# An antibody Fv against a CopG ribbon-helix-helix protein

The target, a ribbon-helix-helix CopG domain-containing protein from Alphaproteobacteria: MVSEKRLSKLQVLITETELATIDDWRFANRADSRSSAVRELIALGLKLAESSPEQADQVLTSLRKLSS

The starting antibody Fv: VH: QVQLLESGGKLVKPGGSLRLSCAASGFTFSQHGMIWIRQAPGKGLEWISYISFVIYKSIYADSLMGRFTISRDNAKNSLYLQMNSLRTEDTAVYYCARGNFYSPNSEDYNLVTDHWGQGTLVTVSS VL: DIVMTQSPLSLPVTPGEPASISCRSSQSLLDEDGDTYLEWYLQKPGQSPQLLIYLGSYRFSGVPDRFSGSGSGTDFTLKISRVEAEDAGVYYCMQELNGTITFGGGTKVEIK

The site is largely helical. The heavy chain surrounds target Asp24 with hydrogen bonds and covers Ala20, Thr21, Phe27 and Ala28. The light chain meets target Arg26, the loop from Arg30 to Ser33, and the helix beyond.

Numbering runs sequentially along each chain, and binder residues are labelled heavy or light. Every structure and effect here is predicted; none comes from measurement.

## Asparagine in place of heavy Pro104, arginine in place of light Asn98

This pair is a predicted gain for binding, and the variant becomes the working design. Light Asn98 only grazes the target loop, whereas arginine lies against target Asp32 and forms a salt bridge. Neither residue at heavy 104 makes a lasting contact, so charge pairing is the likelier cause, though it is not isolated.

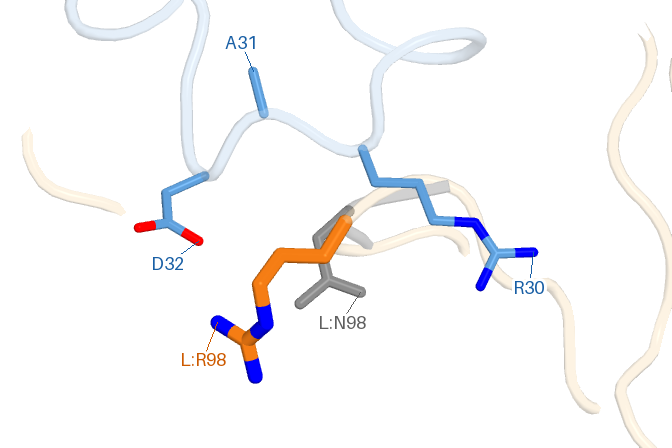
Arginine in place of light Asn98 near target Arg30, Ala31 and Asp32, with the old side chain gray, the new one orange and the target blue. Each close-up shows one of several predicted models, with close polar atoms joined by dashes; the description keeps to bonds found in a majority of the models.

## Lysine in place of heavy Ser52, isoleucine in place of light Glu96

What these changes do is sharply reduce predicted binding. Heavy Ser52 ordinarily hydrogen-bonds to target Asp24, and light Glu96 pairs with target Arg26. The variant cannot be placed reliably on the target; perhaps lysine, despite its complementary charge, is too long for serine's space.

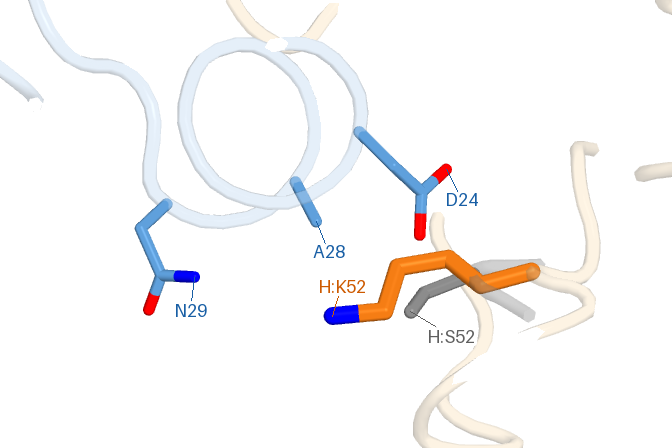
Lysine in place of heavy Ser52, with target Asp24, Ala28 and Asn29.

## Glutamine in place of light Glu96

Taken on its own, this change appears to favor modelled binding, and it is kept. The salt bridge to target Arg26 becomes a hydrogen bond, and heavy Trp47 gains contact with target Phe27. A neutral amide may be cheaper to withdraw from water than a carboxylate, while still giving the arginine a partner.

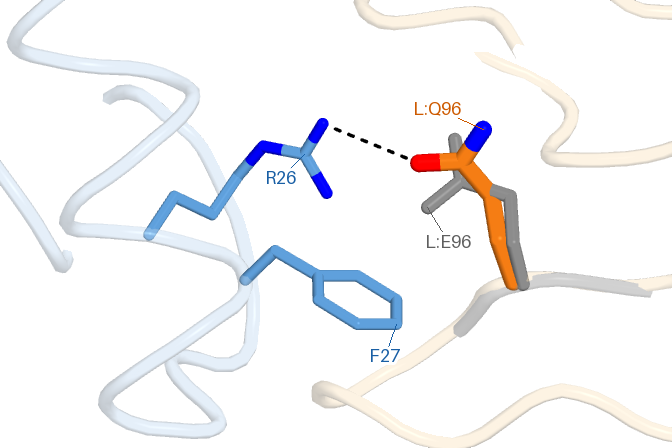
Glutamine in place of light Glu96, with target Arg26 and Phe27.

## Arginine in place of heavy Asn110, isoleucine in place of light Leu97, tryptophan in place of light Gly99

Once these changes are made, the binder is expected to grip far more loosely than the working design. Heavy 110 trades its hydrogen bond to target Arg26 for a probably repulsive position beside target Arg34. Light 99 rests against target Arg30 but loses its backbone hydrogen bond there, while light 97 remains marginal.

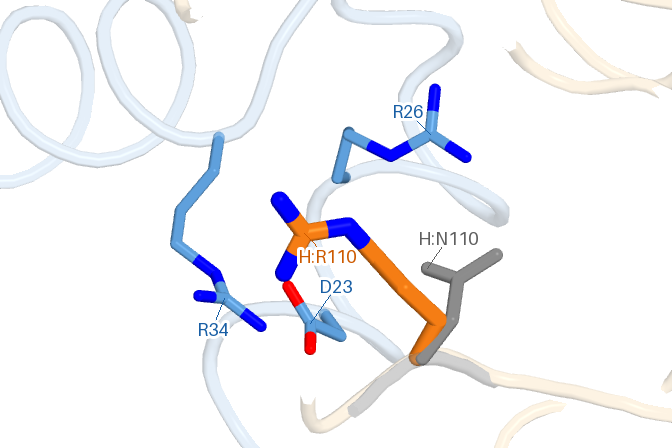
Arginine in place of heavy Asn110, with target Asp23, Arg26 and Arg34.

## Isoleucine in place of heavy Thr113

This variant brings no predicted gain or loss and is not kept. Neither side chain engages the target steadily, and the loss of heavy Phe53's contact with target Ala20 carries no evident cost.

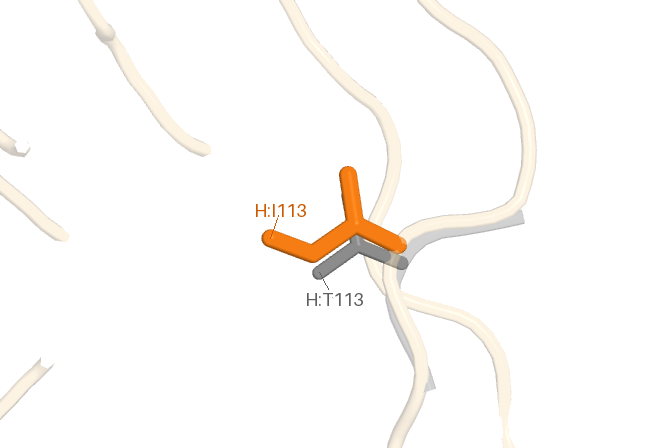
Isoleucine in place of heavy Thr113, with no target residue near enough to draw.

## Histidine in place of heavy Phe101

Swapping in histidine leaves predicted binding about as good, so phenylalanine stays. Both rings cover target Leu19 and Ala20, and histidine replaces packing against target Asp23 with a hydrogen bond. Light Asp35 loses its salt bridge to target Arg34, so gains and losses may cancel.

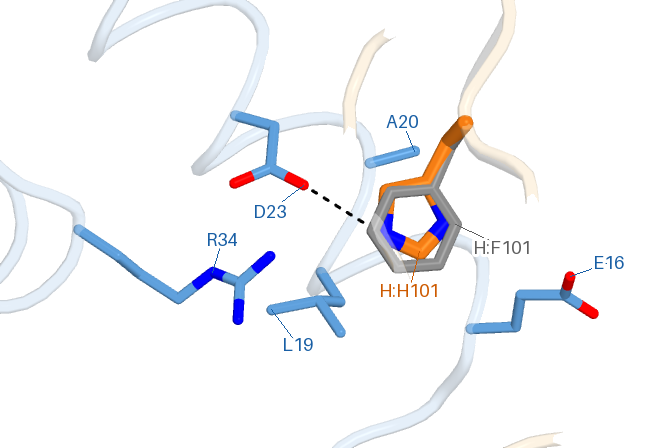
Histidine in place of heavy Phe101, with target Leu19, Ala20 and Asp23.

## Valine in place of heavy Ile55, leucine in place of heavy Lys57

This pair reads as a loss for predicted binding. Leucine preserves the contact with target Ala28 but cannot supply lysine's hydrogen bond to target Asn29, a plausible cost. Heavy 55 only brushes the target either way, and heavy Phe53 loses its packing against target Thr21.

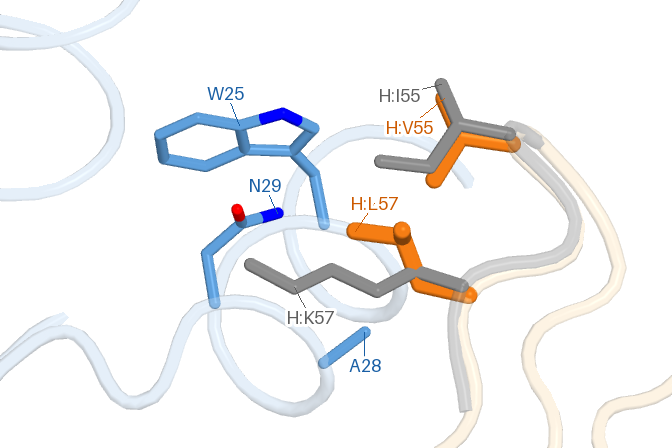
Leucine in place of heavy Lys57 and valine in place of heavy Ile55, with target Trp25, Ala28 and Asn29.

## Tyrosine in place of light Glu32, glutamine in place of light Tyr37

The net effect is to reduce computed binding. Light Glu32 hydrogen-bonds to target Ser33 and forms a salt bridge with target Arg39; uncharged tyrosine gives up both and meets target Asp32 instead. Glutamine at light 37 loses the ring's contact with target Arg26. Either change could be responsible.

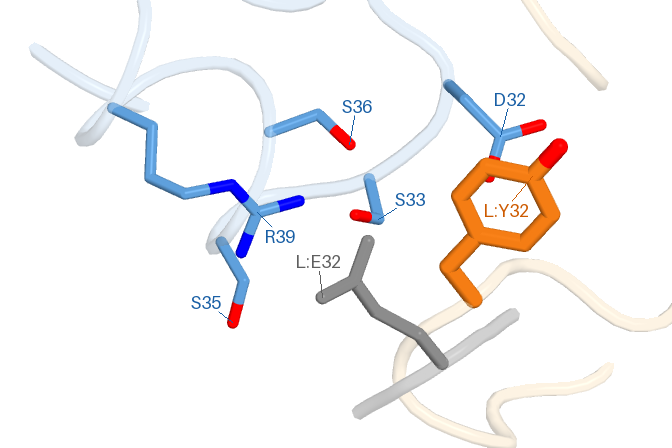
Tyrosine in place of light Glu32, with target Asp32, Ser33, Ser35 and Arg39.

## Threonine in place of heavy Asn110, leucine in place of light Tyr37

Taken together, these changes strongly disfavor modelled binding. Both original residues hold target Arg26, one by a hydrogen bond and the other by packing, and both replacements scarcely reach it. Removing two supports from one arginine may explain the size of the loss.

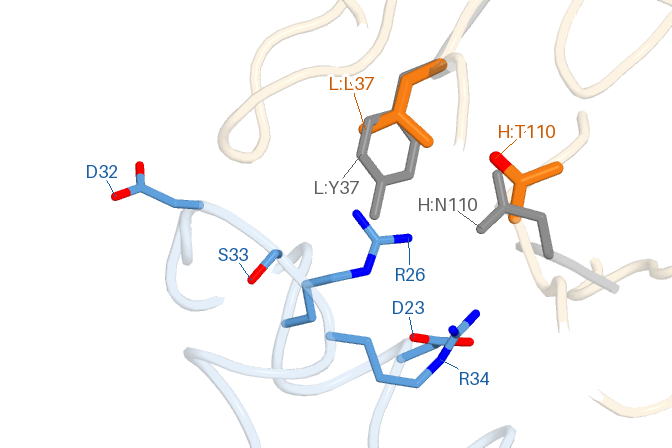
Threonine in place of heavy Asn110 and leucine in place of light Tyr37, with target Asp23, Arg26 and Arg34.

## Methionine in place of heavy Ile59, lysine in place of light Glu32, valine in place of light Gly99

With these changes made, the predicted grip is far looser, and no dependable bound arrangement emerges. Lysine reverses a charge that pairs with target Arg39, valine may crowd the backbone bond to target Arg30, and methionine may fit target Phe27 and Ala28 less well. Their contributions cannot be separated.

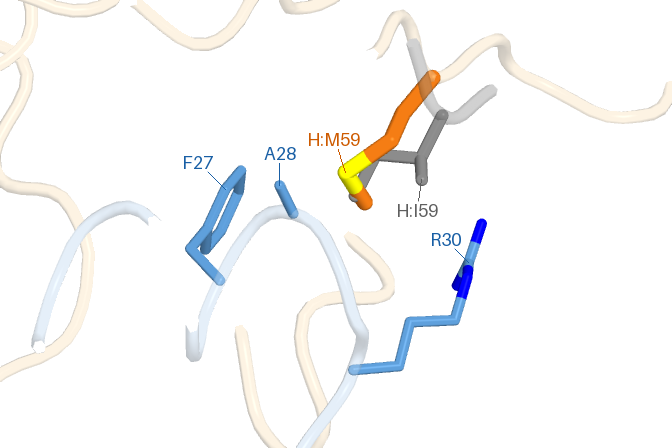
Methionine in place of heavy Ile59, with target Phe27, Ala28 and Arg30.

## Tyrosine in place of both heavy Phe53 and light Gly99

This variant is one to drop: it is predicted to bind far worse. In the working design, heavy Phe53 covers target Ala20, Thr21 and Asp24, and light Gly99 bonds to target Arg30. The new complex is too uncertain to interpret, although adding a whole side chain to glycine is the larger steric change.

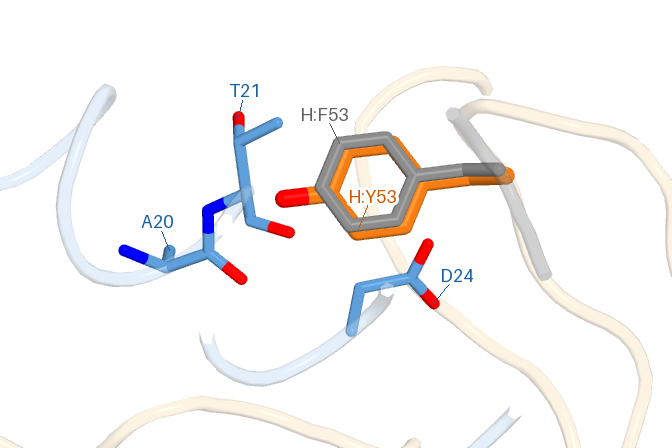
Tyrosine in place of heavy Phe53, with target Ala20, Thr21 and Asp24.

## Histidine in place of heavy Leu111, tyrosine in place of light Gly99

Swapping in this pair is expected to leave a much weaker binder. Histidine loses leucine's packing against target Asp23 and Phe27. Tyrosine merely skims target Arg30 and lacks the backbone hydrogen bond, suggesting that this bond depends on glycine's small size or flexibility.

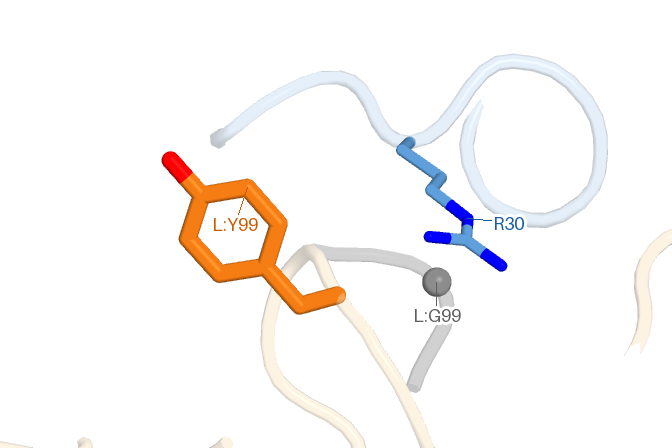
Tyrosine in place of light Gly99 near target Arg30, with the old binder laid onto the new pose.

## Aspartate in place of heavy Tyr56, lysine in place of heavy Gly99, leucine in place of heavy Phe101

These changes amount to a predicted gain for binding, and all enter the working design. Leucine keeps target Leu19 and Ala20 covered and contacts Glu16 instead of Asp23. Heavy 56 and 99 have no persistent target contact before or after, and some contacts with target Phe27 and Arg34 disappear. The contacts do not readily explain the gain.

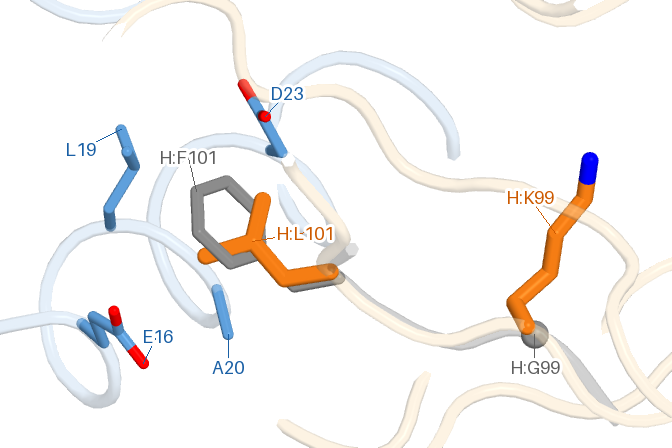
Leucine in place of heavy Phe101 and lysine in place of heavy Gly99, with target Glu16, Leu19, Ala20 and Asp23.

## Threonine in place of heavy Ser52, valine in place of heavy Leu111, isoleucine in place of light Asp33

What this combination does is greatly reduce predicted binding. Threonine touches target Asp24 without serine's hydrogen bond, and isoleucine forfeits aspartate's hydrogen bonds to target Arg34 and Ser35. Valine still meets target Asp23. The lost polar bonds probably outweigh those gained elsewhere.

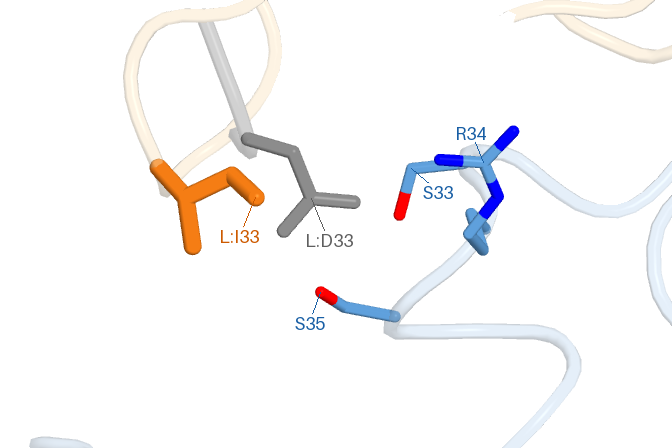
Isoleucine in place of light Asp33, with target Ser33, Arg34 and Ser35.

## Serine in place of light Asp31, tryptophan in place of light Arg98

Taken as a pair, these changes appear to disfavor computed binding. Serine retains contact with target Ser33. Tryptophan lies against target Arg30 and Asp32 but cannot form the salt bridge, and heavy Tyr60 and heavy Asn110 lose their hydrogen bonds to the target. Bulk seems a poor substitute for charge here.

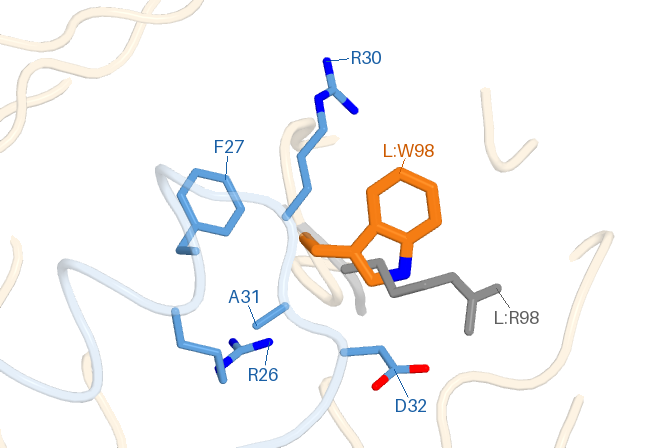
Tryptophan in place of light Arg98, with target Arg30, Ala31 and Asp32.

## The resulting design and what the target favors

The best design carries Asp56, Lys99, Leu101 and Asn104 in the heavy chain, and Gln96 and Arg98 in the light. It is predicted to bind far better than the starting Fv, with a confidently modelled interface.

Its sequence: VH: QVQLLESGGKLVKPGGSLRLSCAASGFTFSQHGMIWIRQAPGKGLEWISYISFVIDKSIYADSLMGRFTISRDNAKNSLYLQMNSLRTEDTAVYYCARKNLYSNNSEDYNLVTDHWGQGTLVTVSS VL: DIVMTQSPLSLPVTPGEPASISCRSSQSLLDEDGDTYLEWYLQKPGQSPQLLIYLGSYRFSGVPDRFSGSGSGTDFTLKISRVEAEDAGVYYCMQQLRGTITFGGGTKVEIK

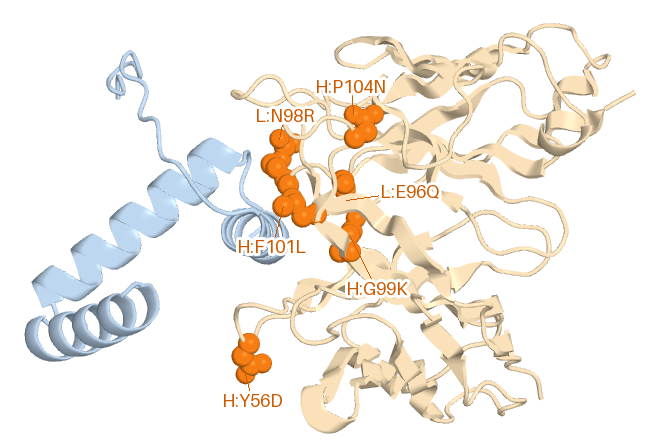
The final complex, with the target pale blue, the binder pale orange and the changed side chains as orange spheres.

Along the target helix bearing Asp24, the predictions favor a small hydrogen-bond donor at heavy 52, nonpolar packing from heavy Phe53 and Ile59, and a polar tip at heavy 57 for target Asn29. Heavy 101 is more tolerant, accommodating phenylalanine, histidine or leucine.

Around the target loop, they favor matched polar partners: light Arg98 for target Asp32, light Glu32 for target Arg39, and light Asp33 for the backbone of target Arg34 and Ser35. Target Arg26 is best served by neutral amides at heavy 110 and light 96, with an aromatic ring at light 37.

The predictions argue against enlarging light Gly99 or heavy Ser52, placing positive charge beside target Arg34 or Arg39, and trading hydrogen bonds for hydrophobic bulk, although each warning rests on variants that combine several changes.